Scientist: The target is a DUF4180 domain-containing protein from Paenibacillus: MNYQLVEKNSQTIIVVTSAEPPIATGKEANSFNEACMEHNALRLIVYAEALSEDFFNLRTGLAGEILQKFVNFSLQVAIVTTNGSLIQGRMKELLVESNRGNMFRVFASQAEAEIWLAGS

The starting nanobody, numbered sequentially along its chain, is: QVQLQESGGGSVQPGGSLTLSCAASGYIDSNTIMGWFRQAPGKENEGVAAISVSRGSTTYADSVKGRFTISRDNAKDTVYLRMNSLKPEDTAIYYCASGNPRIPGAFGFFYWGQGTQVTVSS

The predicted pose of the binder on its target:
């Protein structure tokens, strides 16, 4: 797993640019939490290339498994992708009143993700 | 682990009604959201309705508001989707799903049933 540290507004952000092979299981996703713990970071950016295509196929359950691990570690996570269907919300979101989730979003660019993560 | 089994699908004429059921087995805690998704041929997966286990709060896609009602029977761990005034565009495979309401949108649903077919045609 290839990652960098970025500092913005006194916040440490872990930026995962790639993984070989792409992360395809919840066990493999422990690497995200381990990198965050190593650097005392609670903010994570993951490029879509670091994730198996199964992450974006919701009926596999992979996204839910991985995102649950992020919730359990109180991580705030952004995915960066150029795939417009993931950004434009073609898989429409259902929001229950108690689910105001600011723990996870998808962005077209790292710059946008950093602004969101640093602005809390 | 949670296992989900849908039932109640079938064929109906436009204007008709169906009720889908989703039986959940395994551990369901108060921090669970349950919902229905659908996928029509050649189209993307679409969220239809969701209900919070703890609060009973509901949400609906705009395309089904006023026609569909989601409900839950706490005693049986069963979620229902009552579908009225059915239209041809409601034809799809309907999936029951459950997950964590703290994760926004469809990404928060990580247990899925196998689906039940609903066909609306004259």
């Amino acid at each position: 797993m290839n990652y960098q540290l970025v500092e913005k507004n006194s916040q440490t952000i872990i930026v995962v640019t790639s993984a070989e092979p792409p992360i395809a299981t919840g066990k493999e996703a422990n690497s995200f939490n381990e990198a965050c713990m190593e650097h005392n970071a609670l903010r994570l950016i993951v490029y879509a290339e670091a994730l198996s295509e199964d992450f974006f196929n919701l009926r596999t359950g992979l996204a839910g498994e991985i995102l649950q691990k992020f919730v359990n570690f109180s991580l705030q996570v952004a995915i960066v992708t150029t795939n417009g269907s993931l950004i434009q919300g073609r898989m429409k979101e259902l929001l229950v009143e108690s689910n105001r989730g600011n723990m996870f979003r998808v962005f077209a660019s790292q710059a946008e993700a950093e602004i969101w993560l640093a602005g809390s | 682990q949670v296992q989900l089994q849908e039932s109640g699908g079938g064929s109906v004429q436009p204007g008709g009604s169906l009720t889908l059921s989703c039986a959940a087995s395994g551990y369901i805690d108060s921090n669970t959201i349950m919902g229905w998704f659908r996928q029509a041929p050649g189209k993307e997966n679409e969220g239809v309705a969701a209900i919070s286990v703890s609060r009973g709060s509901t949400t609906y896609a705009d395309s089904v508001k006023g026609r569909f009602t989601i409900s839950r029977d706490n005693a049986k761990d069963t979620v229902y989707l009552r579908m009225n005034s059915l239209k041809p565009e409601d034809t799809a495979i309907y999936y029951c799903a459950s997950g964590n309401p703290r994760i926004p949108g469809a990404f928060g649903f990580f247990y899925w049933g196998q689906g039940t077919q609903v066909t609306v045609s004259s």

Colleague: All structures and outcomes here are computed rather than measured, with each swap's effect inferred from how a model rates the predicted interface.

Scientist: What does I to L at binder position 103 do?

Colleague: This CDR3 isoleucine rests against the target's helical L67 and V71. The mutant ranks worse and has no reliable placement. Leucine is similarly greasy but branches farther from the backbone, so shape may matter here.

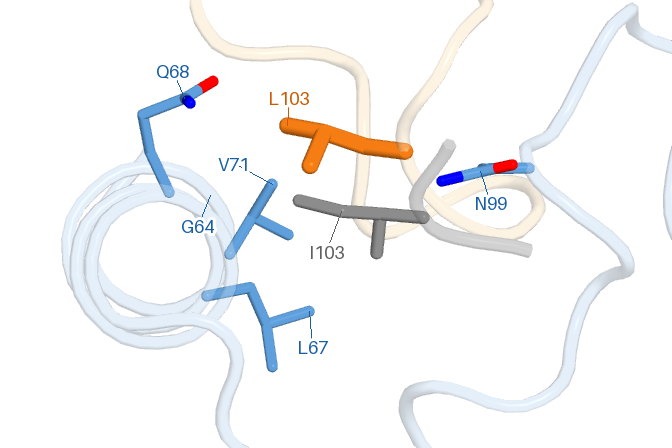
I to L at position 103 near target L67 and V71, with the old side chain gray, the new one orange and target residues blue. The close-ups each come from a single predicted structure, whose polar contacts are dashed; the discussion ignores those that don't recur across predictions.

Scientist: And R to P at position 102?

Colleague: That CDR3 arginine only grazes target N99, G101 and M103. Predicted affinity is lower, and the model cannot settle on a pose. Proline removes a charge and restricts the backbone, either of which could disturb the loop.

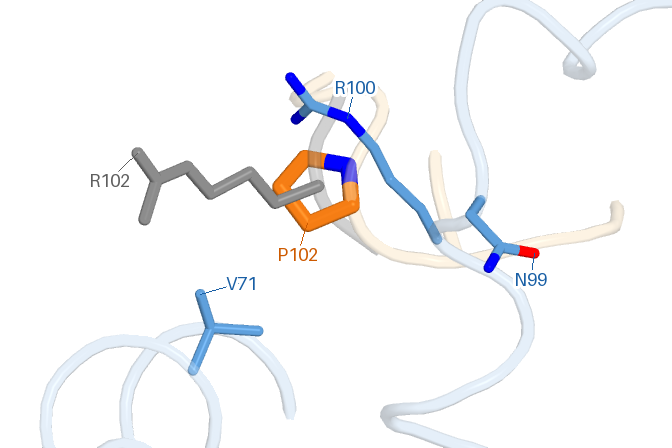
R to P at position 102, with target V71, N99 and R100.

Scientist: What about G to S at position 105?

Colleague: The glycine, also in CDR3, brushes target E93 and L95. The ranking is essentially unchanged, so we keep glycine. A small side chain may be tolerated, though the mutant's placement is uncertain.

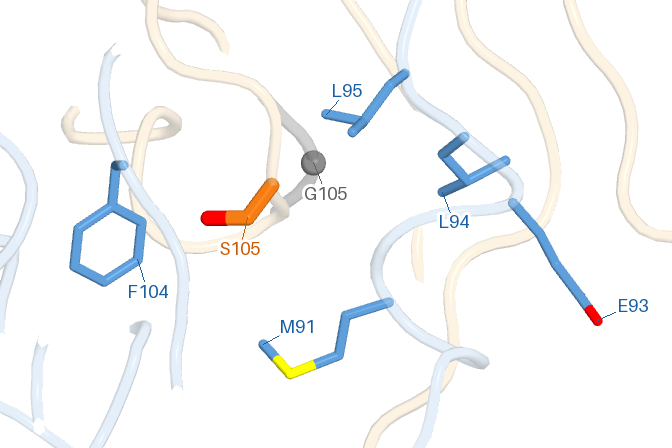
G to S at position 105, with target M91, E93, L94 and L95.

Scientist: G to V at the same position?

Colleague: Replacing that lightly touching glycine with valine is predicted to weaken binding. No dependable pose emerges, but branching beside the backbone could crowd the loop.

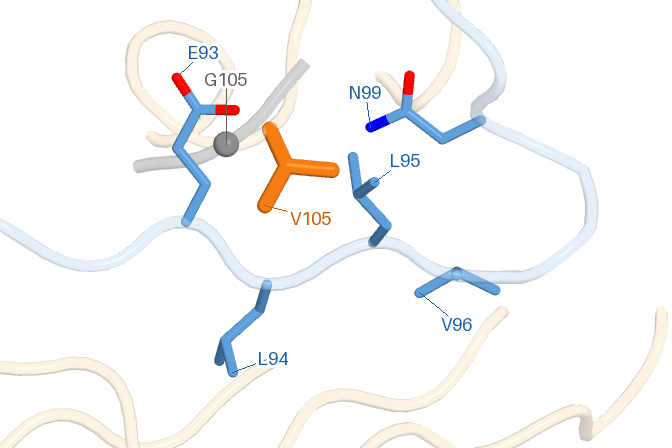
G to V at position 105, laid onto the earlier design's pose near target E93, L94 and L95.

Scientist: And G to L there?

Colleague: Leucine also ranks worse than the glycine beside target E93 and L95, again without a trustworthy pose. Together, these mutants suggest room for only a small residue.

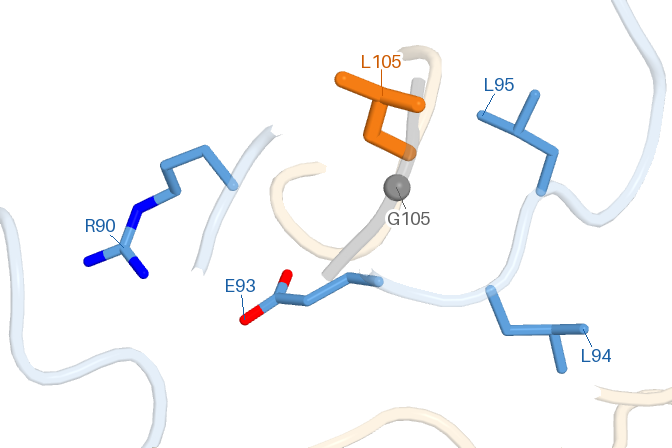
G to L at position 105, with target R90, E93, L94 and L95.

Scientist: How about P to R at position 101 with F to M at position 110?

Colleague: Both are in CDR3. The proline skims target S98 and N99, while the phenylalanine lies against target G64. Predicted affinity is far higher, and this becomes the working design.

R101 forms a salt bridge with target E97, and M110 covers target G64 and E65. Binder R102, I103 and P104 gain packing on target V71, Q68 and F104, respectively, while binder F107 leaves target L67. Charge pairing and methionine's flexibility against the helix could both help, but their effects can't be separated.

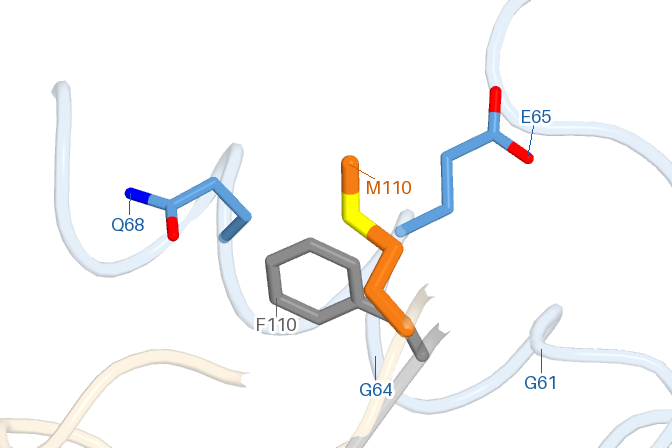
F to M at position 110, with target G61, G64, E65 and Q68.

Scientist: From there, S to V at position 57 with R to Y at position 101?

Colleague: The CDR2 serine has only glancing contact with target V96 and E97, and the arginine makes that salt bridge. This mutant is predicted to bind far worse, with no convincing pose. Tyrosine cannot supply the positive charge, a plausible cost, but valine may share the blame.

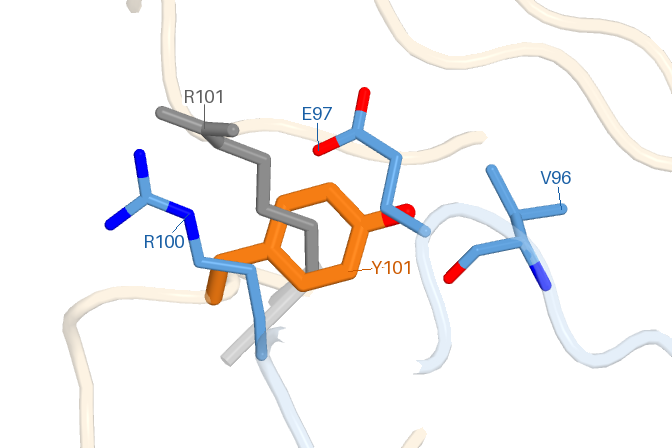
R to Y at position 101, laid onto the earlier design's pose near target V96, E97 and R100.

Scientist: What happens with F to L at position 107?

Colleague: In the working design, this CDR3 ring sits among target F56, L58, A63 and F104, and its backbone hydrogen-bonds to target G64. The mutant ranks worse. Leucine keeps that bond and most of the packing, trading target F56 for M91. Its short, branched side chain may fit this hydrophobic patch less well.

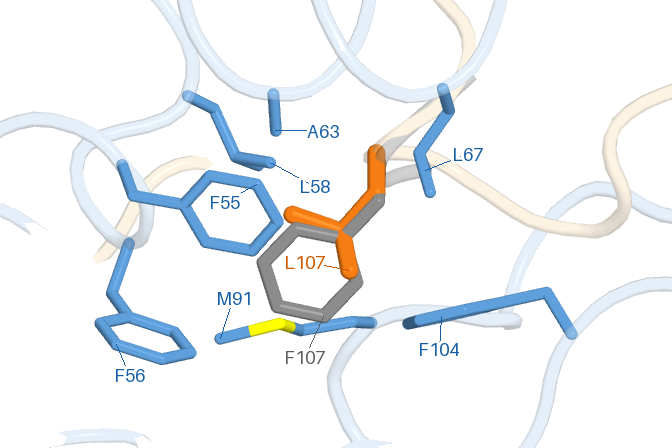
F to L at position 107, with target F56, L58, A63, M91 and F104.

Scientist: And N to D at position 100?

Colleague: This CDR3 asparagine hydrogen-bonds to target Q68. With aspartate, predicted affinity is much higher, so the mutant takes over as the working design.

The bond to Q68 persists. Binder R102 gains a hydrogen bond to target N72 and binder M110 now contacts Q68, while binder I103 loses target V71. A charged acceptor may hold the glutamine's amide more firmly, or help organize the loop beside its arginines.

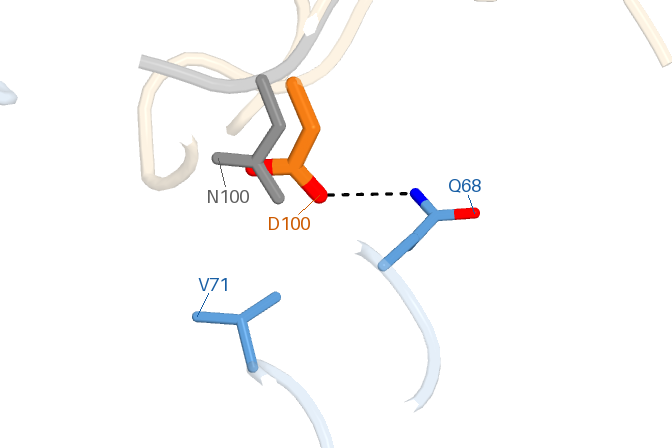
N to D at position 100, with target Q68 and V71.

Scientist: What about F to M at position 107?

Colleague: The ring now touches target A63 and F104, still with the backbone bond to G64. Methionine is predicted to bind better, and we carry it forward.

It nestles among target F55, L67, I87, R90, M91 and F104. An unbranched, flexible chain probably reaches where phenylalanine and leucine cannot. The wider interface shifts too. The binder's framework residues N45 and G47 gain backbone hydrogen bonds to target R90 and E93, and binder P104 meets target M91. Binder Q39 and T59 lose their hydrogen bonds to target R59 and L95, and binder I103 leaves target M103.

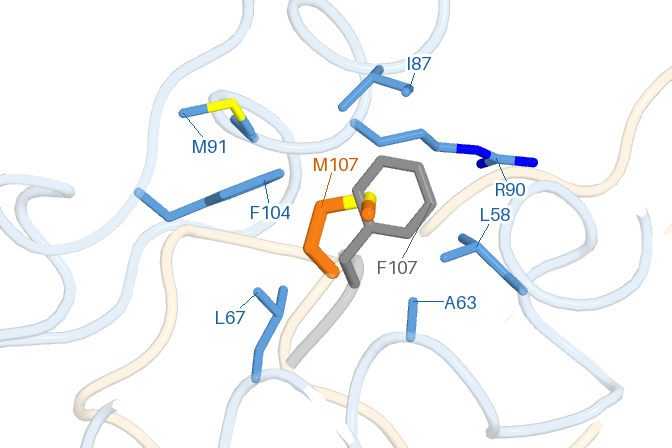
F to M at position 107, with target L67, I87, R90, M91 and F104.

Scientist: How does S to V at position 57 fare with A to L at position 106?

Colleague: The serine now lies against target E97. The CDR3 alanine tucks against target R90 and E93, bonding to both backbone to backbone. The pair ranks far worse.

V57 makes no lasting target contact. L106 touches target L58, E93 and L94, but the alanine's backbone bonds are gone, as are those from binder N45 and G47. Binder F37 moves from target L94 to L58. Leucine's bulk may pry the backbones apart, although valine appears in both pairs that fell sharply and could contribute.

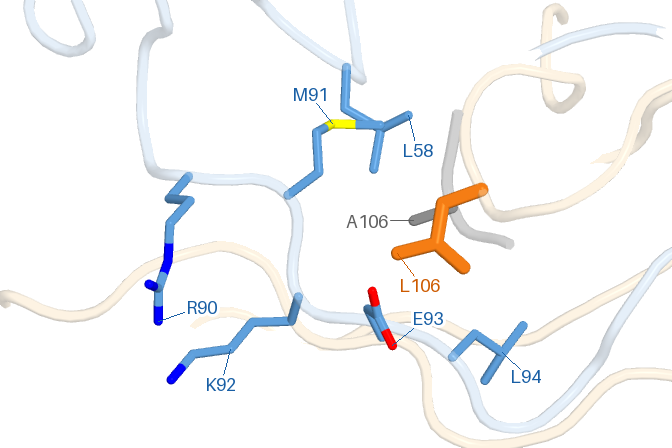
A to L at position 106, with target L58, R90, E93 and L94.

Scientist: R to Y at position 55?

Colleague: This CDR2 arginine leans on target E97. Predicted affinity hardly moves, and the working design stays. Tyrosine only grazes E97, and binder S52 and S57 lose their hold on it, which suggests these contacts contribute little.

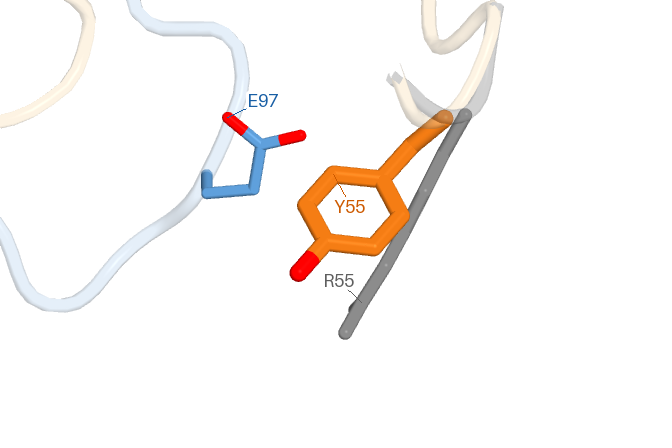
R to Y at position 55, with target E97.

Scientist: And T to I at position 59 with F to W at position 109?

Colleague: The CDR2 threonine lies along target L94, L95 and V96. The CDR3 phenylalanine lightly touches target L58, G61, G64 and L94. Predicted binding is far weaker, and the placement is unresolved. Both swaps add bulk and one removes a hydroxyl, but no contacts are available to show which matters.

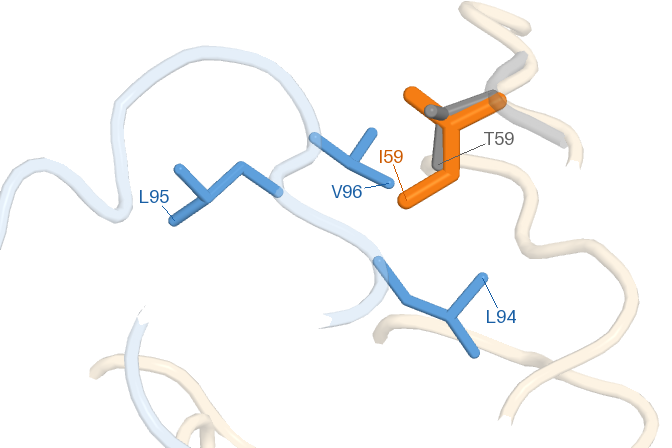
T to I at position 59, laid onto the earlier design's pose near target L94, L95 and V96.

Scientist: What about I to L at position 103 with M to F at position 110?

Colleague: The isoleucine contacts target L67 and Q68, and the methionine runs along target G61, G64 and Q68. This mutant ranks much worse and lacks a credible pose. Leucine was unfavorable alone in the starting design, so we can't tell how much restoring the ring costs.

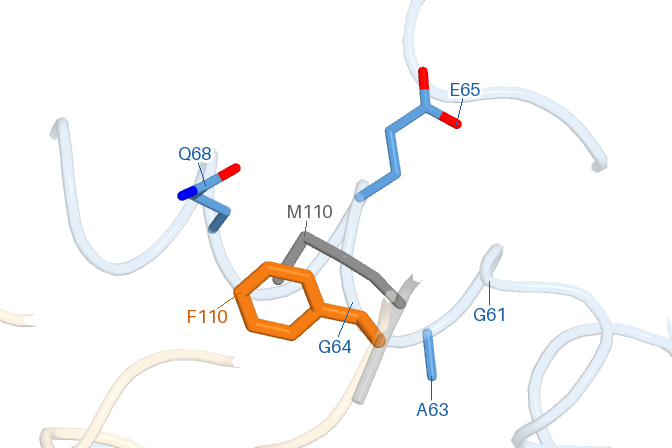
M to F at position 110, with target G61, G64, E65 and Q68.

Scientist: And S to N at position 52?

Colleague: This CDR2 serine sits against target E97 and hydrogen-bonds to it. The mutant ranks about level, so serine stays. Asparagine merely brushes target V96, and binder R55 also lets go of E97. Again, CDR2's grip on that glutamate looks dispensable.

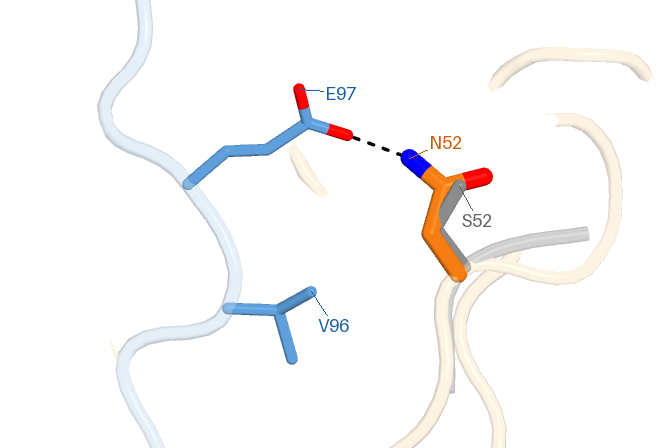
S to N at position 52, with target V96 and E97.

Scientist: Which design comes out best overall?

Colleague: The working design with D100, R101, M107 and M110, which has a confidently modelled interface and is predicted to bind far better than the start: QVQLQESGGGSVQPGGSLTLSCAASGYIDSNTIMGWFRQAPGKENEGVAAISVSRGSTTYADSVKGRFTISRDNAKDTVYLRMNSLKPEDTAIYYCASGDRRIPGAMGFMYWGQGTQVTVSS

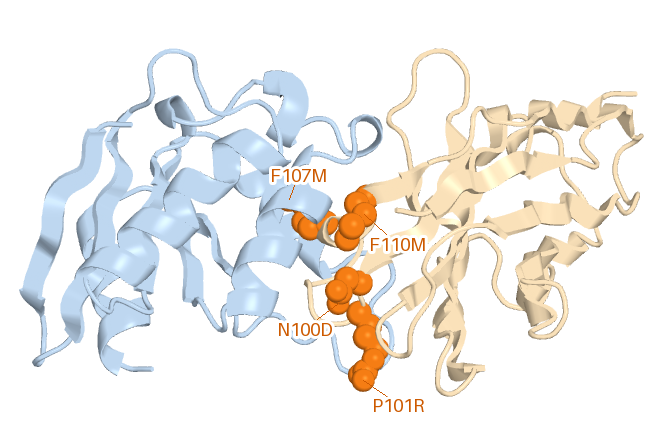
The final complex, with the target pale blue, the binder pale orange and side chains that differ from the start as orange spheres.

Scientist: So what does this target want from a binder?

Colleague: The predictions favor an interface led by CDR3. They prefer a flexible hydrophobic methionine at binder position 107, among target F55, L67, I87, M91 and F104, and aspartate at 100 facing target Q68. Binder R102 and I103 follow the same helix, and P104 meets target M91 and F104. Arginine at 101 and methionine at 110 are favored as a pair, though the arginine's salt bridge is not among the final contacts.

Small residues at binder positions 105 and 106 appear to let the backbone bond with target R90, M91 and E93. Around them, binder F37, A50 and T59 cover target L94, while binder Y95 and W112 hold target R59.

The predictions disfavor proline at 102, leucine at 103 or 107, and valine or leucine at 105. Valine at 57 and added bulk at 59, 106 or 109 are suspect, though seen only in paired swaps. Binder positions 52 and 55 look more forgiving.